Interviewer: What is the target?

Designer: A YceI family protein from Candidatus Binatus sp., possibly just one domain of it. Everything described here, structures and outcomes alike, is predicted rather than measured.

Interviewer: The target sequence is MARYRVVPDRSKIWADARSSLHPISLETTGLEGFLEMTIVDGHLDTNAPVSGNVELDASLLKTGNGLYDRELERKLEMRKYPRVRGRVISVKALDSGATYRVQGELSLRGQTSAVQGDVRMRIVDATTVEFQGEQTIDIRNFGLEPPKFLMLKVYPDVKVRGLVIAQLEN

The starting design, a 78-residue minibinder, is DEVDDIDDYDEEEQVELAVEFAKIVLRVLKQKIESGASDEEIEHTLRMFIVTLKKLRSLVSDEEFKRKVKEVIEDVMQ

Structure prediction before any mutation:
């Protein structure tokens, strides 16, 4: 089992929400953390221990629209909860290729909820791996009611996509 | 009539947010017209714009309302 460091400036998170007016989307870099895993012959060894702990500064979650960003800051209580955290619980291989099912926890707004997603792994080079995956979260699991702002309604299902670059530490 | 997130802000900030939202909605309306959206879609967006303007009108004087509406139109149509 080796420790891989998440490379913040090469790792990206996208979040896409639907609303009664138009799609509302954000993307950001800056994901930090560590993955502990064993890679054998270009594959993740799911029979060996796997762990991961990642986090993101909540203030990086910006749509680029000042109104939406102000509402997001208020709704997520970013001053009180400045970090979004993810933790890997377990991993299962889905095929003989590079696709894995990940069970984890997302902590948002001080509340933690179970999440599951499928990821595809790619070997970038001898010390660097890439994971790509997506999942849909329900903001109500984190104590948020769907926002309502002057007839604008934001639906509770948010599609989250990730590209994570992790580099062998040592 | 329903509790609305804008009501959580003080009145001065509500004015600012109503103006900003009016700009967003009008821009979406413009885009829908330009792309040939259905009458139903356009009507829904117009209704949202009207609700937003009614909120703004409730917060300011008639003279200020006219200035703010002019600001919204000029911002989107330039």
């Amino acid at each position: 089992m080796a420790r891989y460091r998440v490379v913040p400036d090469r790792s990206k998170i996208w979040a896409d929400a639907r609303s009664s007016l138009h799609p509302i989307s954000l993307e950001t870099t800056g994901l930090e953390g560590f993955l502990e895993m064993t890679i054998v012959d270009g594959h993740l060894d799911t029979n060996a221990p796997v762990s991961g702990n990642v986090e993101l500064d909540a203030s990086l979650l910006k749509t680029g629209n000042g109104l939406y960003d102000r509402e997001l800051e208020r709704k997520l209580e970013m001053r009180k909860y400045p970090r979004v955290r993810g933790r890997v619980i377990s991993v299962k291989a889905l095929d003989s290729g590079a696709t894995y099912r990940v069970q984890g926890e997302l902590s948002l707004r001080g509340q933690t909820s179970a999440v599951q997603g499928d990821v595809r792994m790619r070997i970038v080079d001898a010390t660097t791996v890439e994971f790509q995956g997506e999942q849909t979260i329900d903001i109500r699991n984190f104590g948020l009611e769907p926002p309502k702002f002057l007839m604008l309604k934001v639906y509770p299902d948010v599609k989250v996509r990730g590209l994570v670059i992790a580099q062998l530490e040592n | 009539d329903e509790v609305d997130d804008i009501d959580d802000y003080d009145e001065e900030e509500q004015v600012e947010l109503a103006v900003e939202f009016a700009k967003i909605v009008l821009r979406v309306l413009k885009q829908k017209i330009e792309s040939g959206a259905s009458d139903e879609e356009i009507e829904h967006t117009l209704r949202m714009f009207i609700v937003t303007l009614k909120k703004l009108r409730s917060l300011v004087s008639d003279e200020e309302f006219k200035r703010k509406v002019k600001e919204v139109i000029e911002d989107v149509m330039q």

Where is the site?

Designer: It spans the target's helical stretch from Gly66 to Lys75, neighbouring Asn65, and the loops Ser20 to His22 and Pro147 to Leu152. The binder meets it with an acidic opening loop and two helices.

Interviewer: Call the best design so far the template. Does binding improve with tryptophan in place of its Asp4 and asparagine in place of Glu13?

Designer: No, predicted binding declines sharply. Tryptophan reaches target Leu67, Glu71 and Pro147, but gives up aspartate's salt bridge to Lys148 and hydrogen bond to the Leu150 backbone. Binder Asp5 also loses target Lys75. Glu13 had little contact, so I suspect the bulky ring.

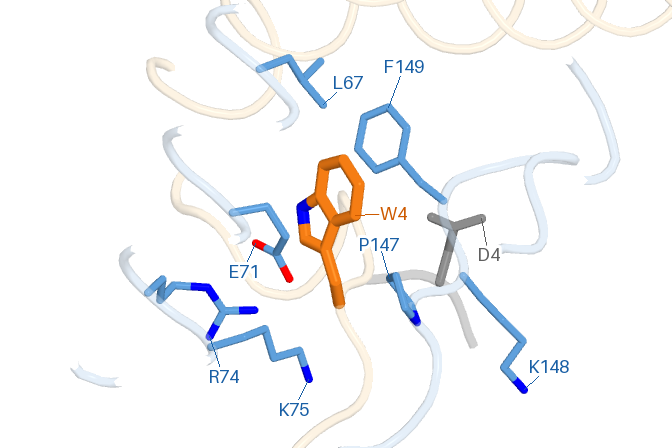
Tryptophan in place of Asp4, near Leu67, Glu71 and Phe149, with the old side chain gray, the new orange and target residues blue. Here and below, any dashes link polar atoms that lie close in one sampled model; the text follows the consensus of the predictions, so the two can differ.

Interviewer: Does valine in place of both Glu20 and Ile24 give the target a stronger partner?

Designer: No, an equivalent one, as modelled. Ile24 rests against target Leu67, while both valines only graze the surface. A slightly smaller nonpolar residue seems tolerable at 24.

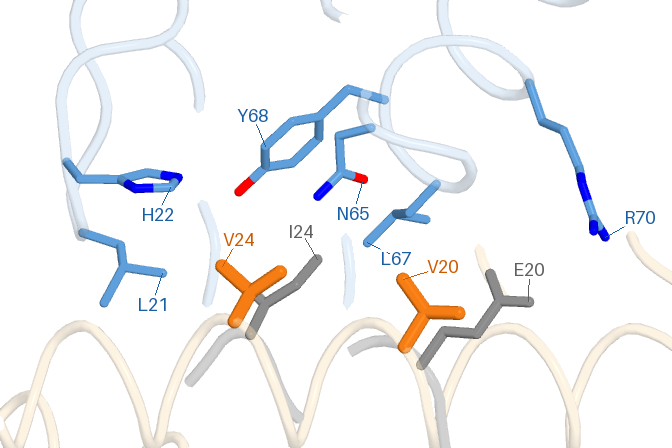
Valine in place of Glu20 and Ile24, near target Asn65 and Leu67.

Interviewer: Are glutamate in place of Lys32 and tyrosine in place of Thr45 an upgrade?

Designer: They are a predicted sideways move. Both original residues just brush target Leu21. Tyrosine leans on it properly and glutamate loses touch, with no net benefit.

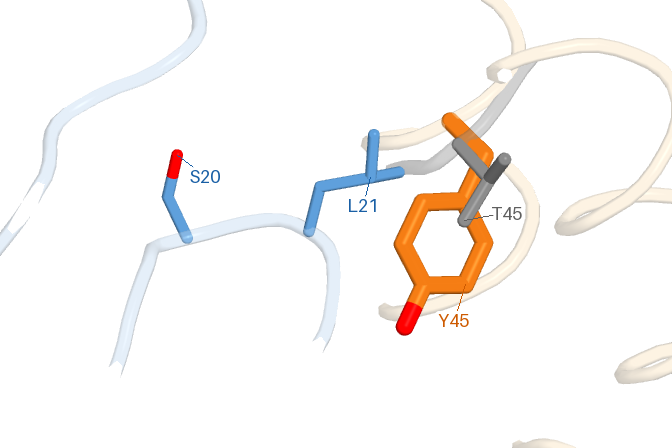
Tyrosine in place of Thr45, near target Ser20 and Leu21.

Interviewer: Do lysine in place of Leu17 and threonine in place of Val51 strengthen the hold?

Designer: Computed binding stays roughly where it was. Lysine keeps target Leu67 and Phe149 and pairs with Glu71, but sits near the like-charged Arg70, which loses its bridge to binder Glu16. Those effects may cancel. Threonine keeps valine's contact with target Met151.

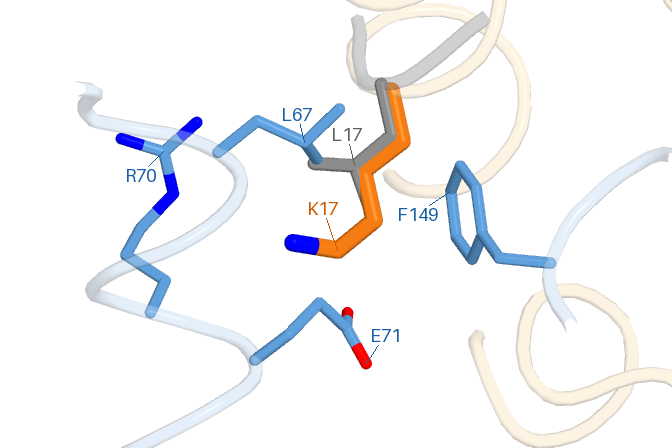
Lysine in place of Leu17, near target Arg70 and Glu71.

Interviewer: Does binding improve with valine in place of Ala18 and leucine in place of Met48?

Designer: No, it is predicted to decline. Position 18 makes no lasting target contact either way. Leucine keeps target Leu21 and Met151 but loses Leu152, and nearby nonpolar contacts drop away. Methionine's reach may matter, though valine could disturb the binder itself.

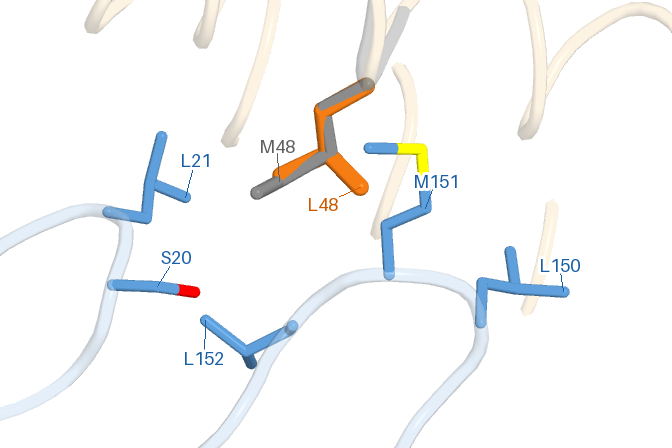
Leucine in place of Met48, near target Leu21, Met151 and Leu152.

Interviewer: Do methionine in place of Glu2 and lysine in place of Ile24 make a stronger partner?

Designer: A much weaker one, by prediction. Methionine still touches target Lys148. Lysine leaves target Leu67 for His22, which binder Val28 no longer contacts. A charge probably suits this nonpolar spot poorly.

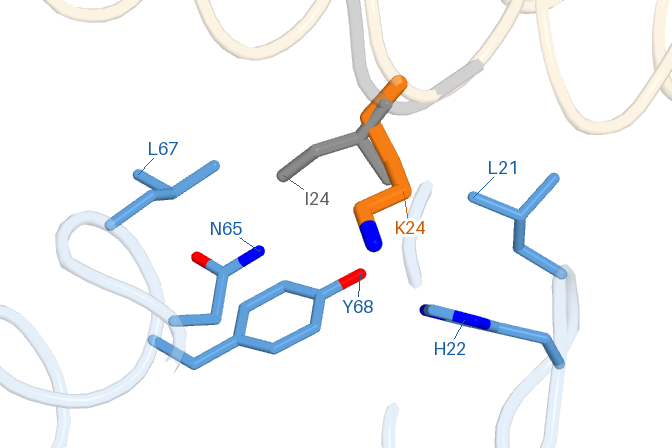
Lysine in place of Ile24, near target His22 and Leu67.

Interviewer: Are aspartate in place of Glu16 and threonine in place of Val51 an upgrade?

Designer: The variant is a modelled sideways move. The shorter aspartate loses the salt bridge to target Arg70, which therefore looks dispensable. Threonine, shaped much like valine, again stays against target Met151.

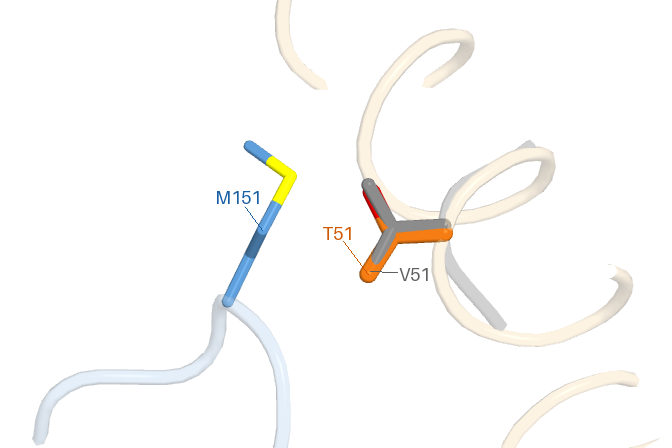
Threonine in place of Val51, beside target Met151.

Interviewer: Do leucine in place of Glu20 and tyrosine in place of His44 strengthen the hold?

Designer: Yes, predicted binding strengthens, and this becomes the template. Both original residues hardly engage the target. Leucine now settles against its Leu67, while tyrosine lies against Ser20 and Met151, hydrogen bonding to Ser20 and the Met151 backbone. Either swap, or both, could be responsible.

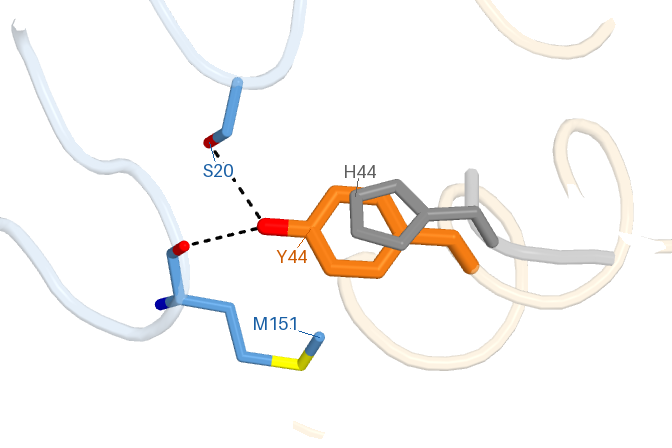
Tyrosine in place of His44, near target Ser20 and Met151.

Interviewer: Does binding improve with methionine in place of Phe21 and lysine in place of Tyr44?

Designer: No, it is computed to be on a par. Methionine preserves phenylalanine's contacts with target Leu67, Phe149, Leu150 and Leu152. Lysine loses target Met151 but hydrogen bonds to the Ser20 backbone. Neither ring appears essential.

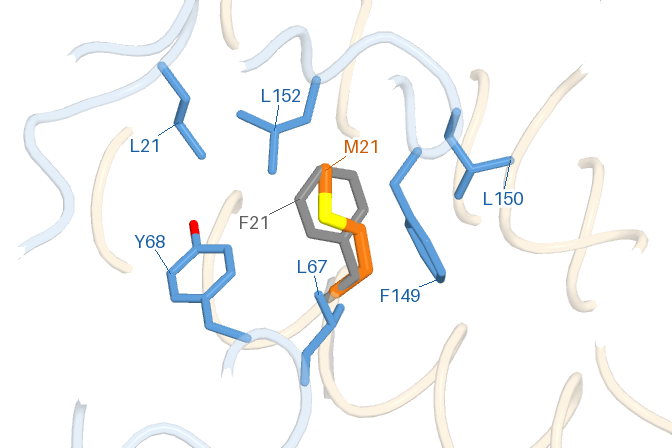
Methionine in place of Phe21, near target Leu67, Phe149 and Leu150.

Interviewer: Do aspartate in place of Glu16 and glutamate in place of Thr52 make a stronger partner?

Designer: A far weaker one, as modelled. Aspartate again loses the bridge to target Arg70, but that was tolerated earlier, pointing to position 52. Threonine sits against target Leu150; glutamate scarcely reaches it, and binder Asp4 and Ile6 lose contacts there too. Charge beside that leucine is probably costly.

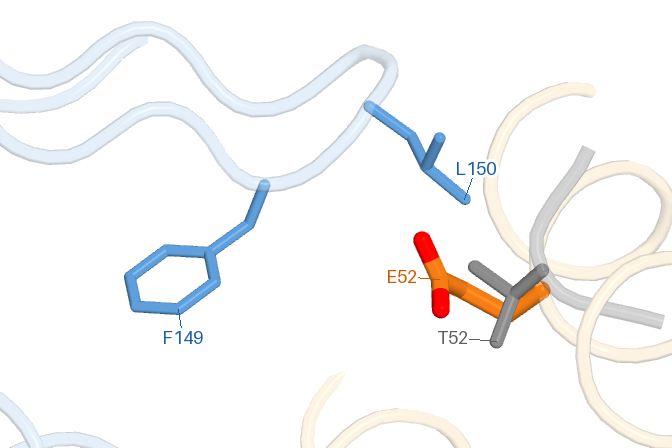
Glutamate in place of Thr52, near target Phe149 and Leu150.

Interviewer: Are tyrosine in place of Asp4 and glutamine in place of Ile24 an upgrade?

Designer: They are a large predicted downgrade. Tyrosine touches target Leu150 but loses the hydrogen bond to its backbone. Glutamine trades target Tyr68 for His22 and a hydrogen bond to Asn65, while binder Leu20 loses target Leu67. Bulk at 4 and polarity at 24 are both plausible causes.

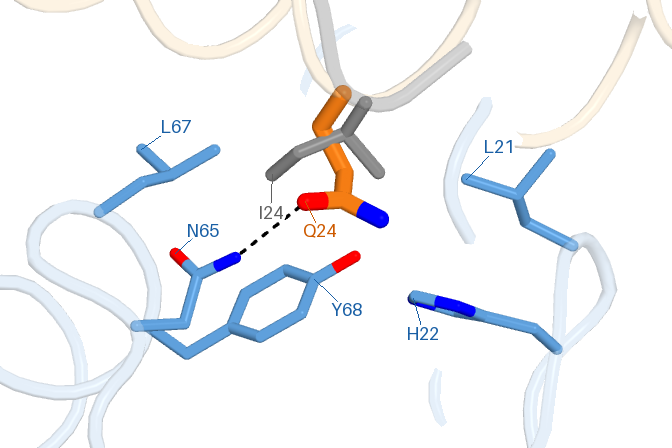
Glutamine in place of Ile24, near target His22, Asn65 and Tyr68.

Interviewer: Do glutamine in place of Glu2 and tryptophan in place of Asp5 strengthen the hold?

Designer: No, computed binding gets much weaker. Tryptophan spreads across target Leu67, Tyr68, Pro147 and Phe149, but the swaps remove salt bridges from Glu2 to target Lys148 and from Asp5 to target Lys75. Extra surface apparently cannot replace that charge pairing.

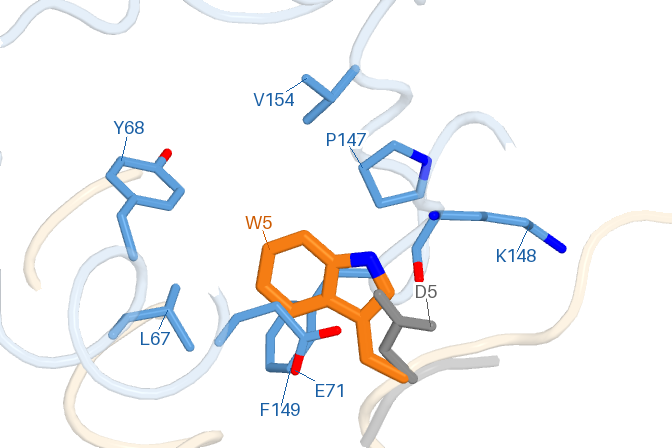
Tryptophan in place of Asp5, near target Tyr68, Glu71 and Lys148.

Interviewer: Does binding improve with aspartate in place of Glu2 and arginine in place of Val25?

Designer: No, predicted binding declines steeply. The variant has no reliable placement on the target, so contacts cannot explain it. Val25 only skims target Leu21, and a long, charged arginine may not fit there, though shortening Glu2 could contribute.

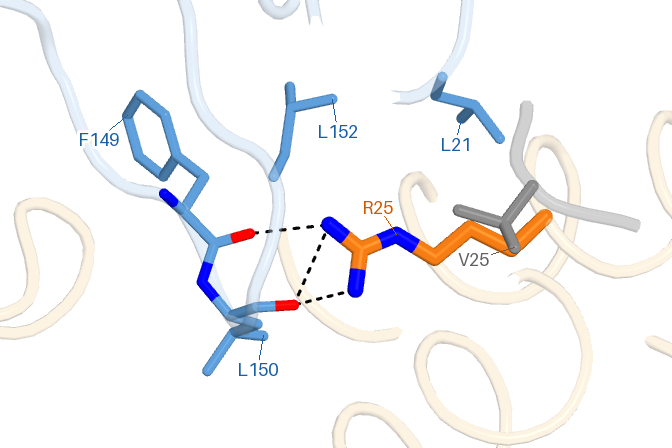
Arginine in place of Val25, near target Leu21 and Leu152.

Interviewer: Do serine in place of Asp4 and arginine in place of Lys32 make a stronger partner?

Designer: Yes, a stronger one by prediction, and it becomes the template. Little serine touches less but keeps the hydrogen bond to target Leu150's backbone. Arginine bonds to the backbone of target Leu21, which lysine only brushed. Binder Asp5, Asp8 and Tyr9 also gain polar links to target Arg74. Neither swap can be credited alone.

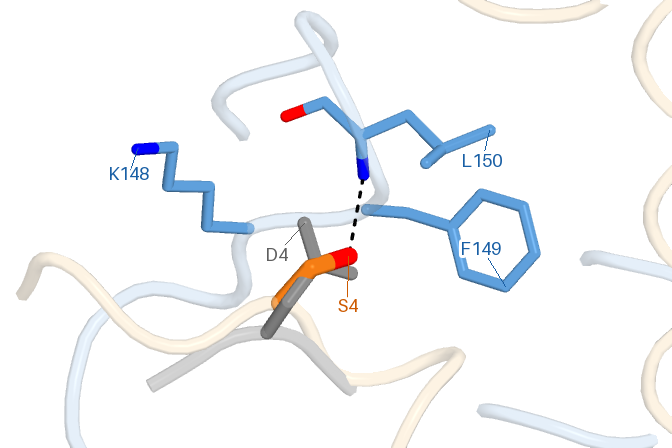
Serine in place of Asp4, near target Phe149 and Leu150.

Interviewer: Are phenylalanine in place of Asp8 and leucine in place of Phe21 an upgrade?

Designer: They are a computed sideways move. Phenylalanine stays against target Arg74 without the salt bridge. Leucine keeps target Leu67, Phe149, Leu150 and Leu152, again suggesting that position 21 needs nonpolar filling more than a ring.

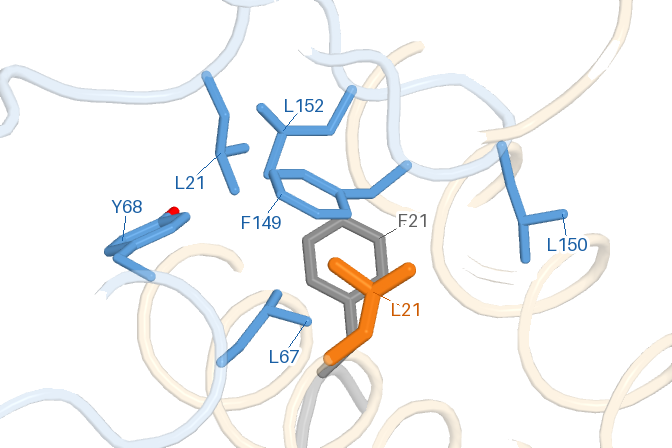
Leucine in place of Phe21, near target Leu67, Phe149 and Leu152.

Interviewer: Do leucine in place of Ser4 and tryptophan in place of Phe21 strengthen the hold?

Designer: No, modelled binding gets far weaker. Leucine forfeits the hydrogen bond to target Leu150's backbone, as the other large residues at 4 did. Tryptophan adds target Leu21 and Tyr68, but binder Leu17 loses target Phe149, so crowding may also contribute.

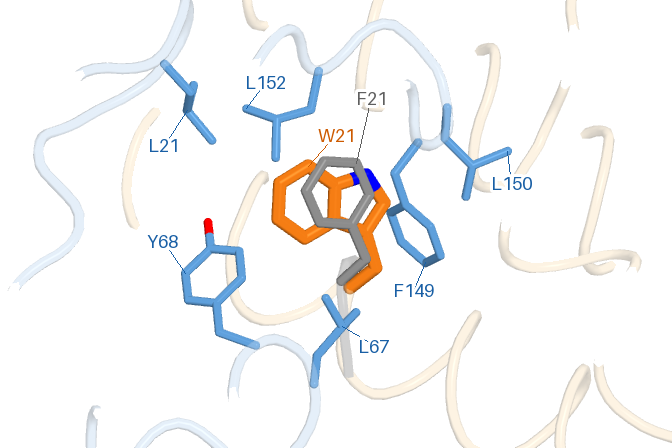
Tryptophan in place of Phe21, near target Leu21, Tyr68 and Phe149.

Interviewer: Does binding improve with leucine in place of Ile6 and phenylalanine in place of Asp8?

Designer: No, predicted binding declines. Leucine retains target Phe149 and Leu150, and phenylalanine again drops the bridge to Arg74. That swap was tolerated before, so isoleucine's shape may matter, but the contacts don't settle it.

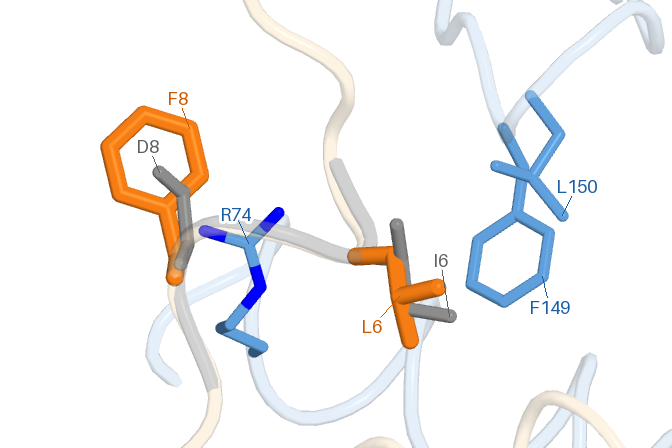
Leucine in place of Ile6 and phenylalanine in place of Asp8, near target Arg74, Phe149 and Leu150.

Interviewer: Which design is best overall?

Designer: The template carrying Ser4, Leu20, Arg32 and Tyr44. It is predicted to bind far better than the start, with a confidently modelled interface.

Its sequence is DEVSDIDDYDEEEQVELAVLFAKIVLRVLKQRIESGASDEEIEYTLRMFIVTLKKLRSLVSDEEFKRKVKEVIEDVMQ

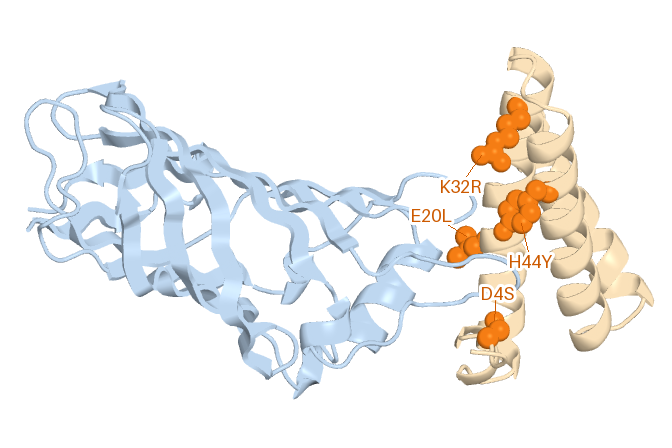
The final complex, target pale blue and binder pale orange, with side chains that differ from the start as orange spheres.

Interviewer: What does this target want from a binder?

Designer: The predictions favor nonpolar cover for its Leu21, Leu67 and Phe149 to Leu152, supplied by binder Ile6, Leu17, Leu20, Phe21, Ile24 and Met48. Position 21 also accepts methionine or leucine. Around that core, they favor a small hydrogen bonder at 4 for target Leu150's backbone, aspartate at 5 for target Arg74 and Lys75, and polar groups at 32 and 44 that reach the target's backbone.

Because the swaps come in pairs, the cautions are inferences: avoid bulk at 4 and 5, charged or polar residues at 24, arginine at 25, glutamate at 52 and perhaps tryptophan at 21. Keep Glu2 as well, since every variant that replaces it is predicted to bind far worse.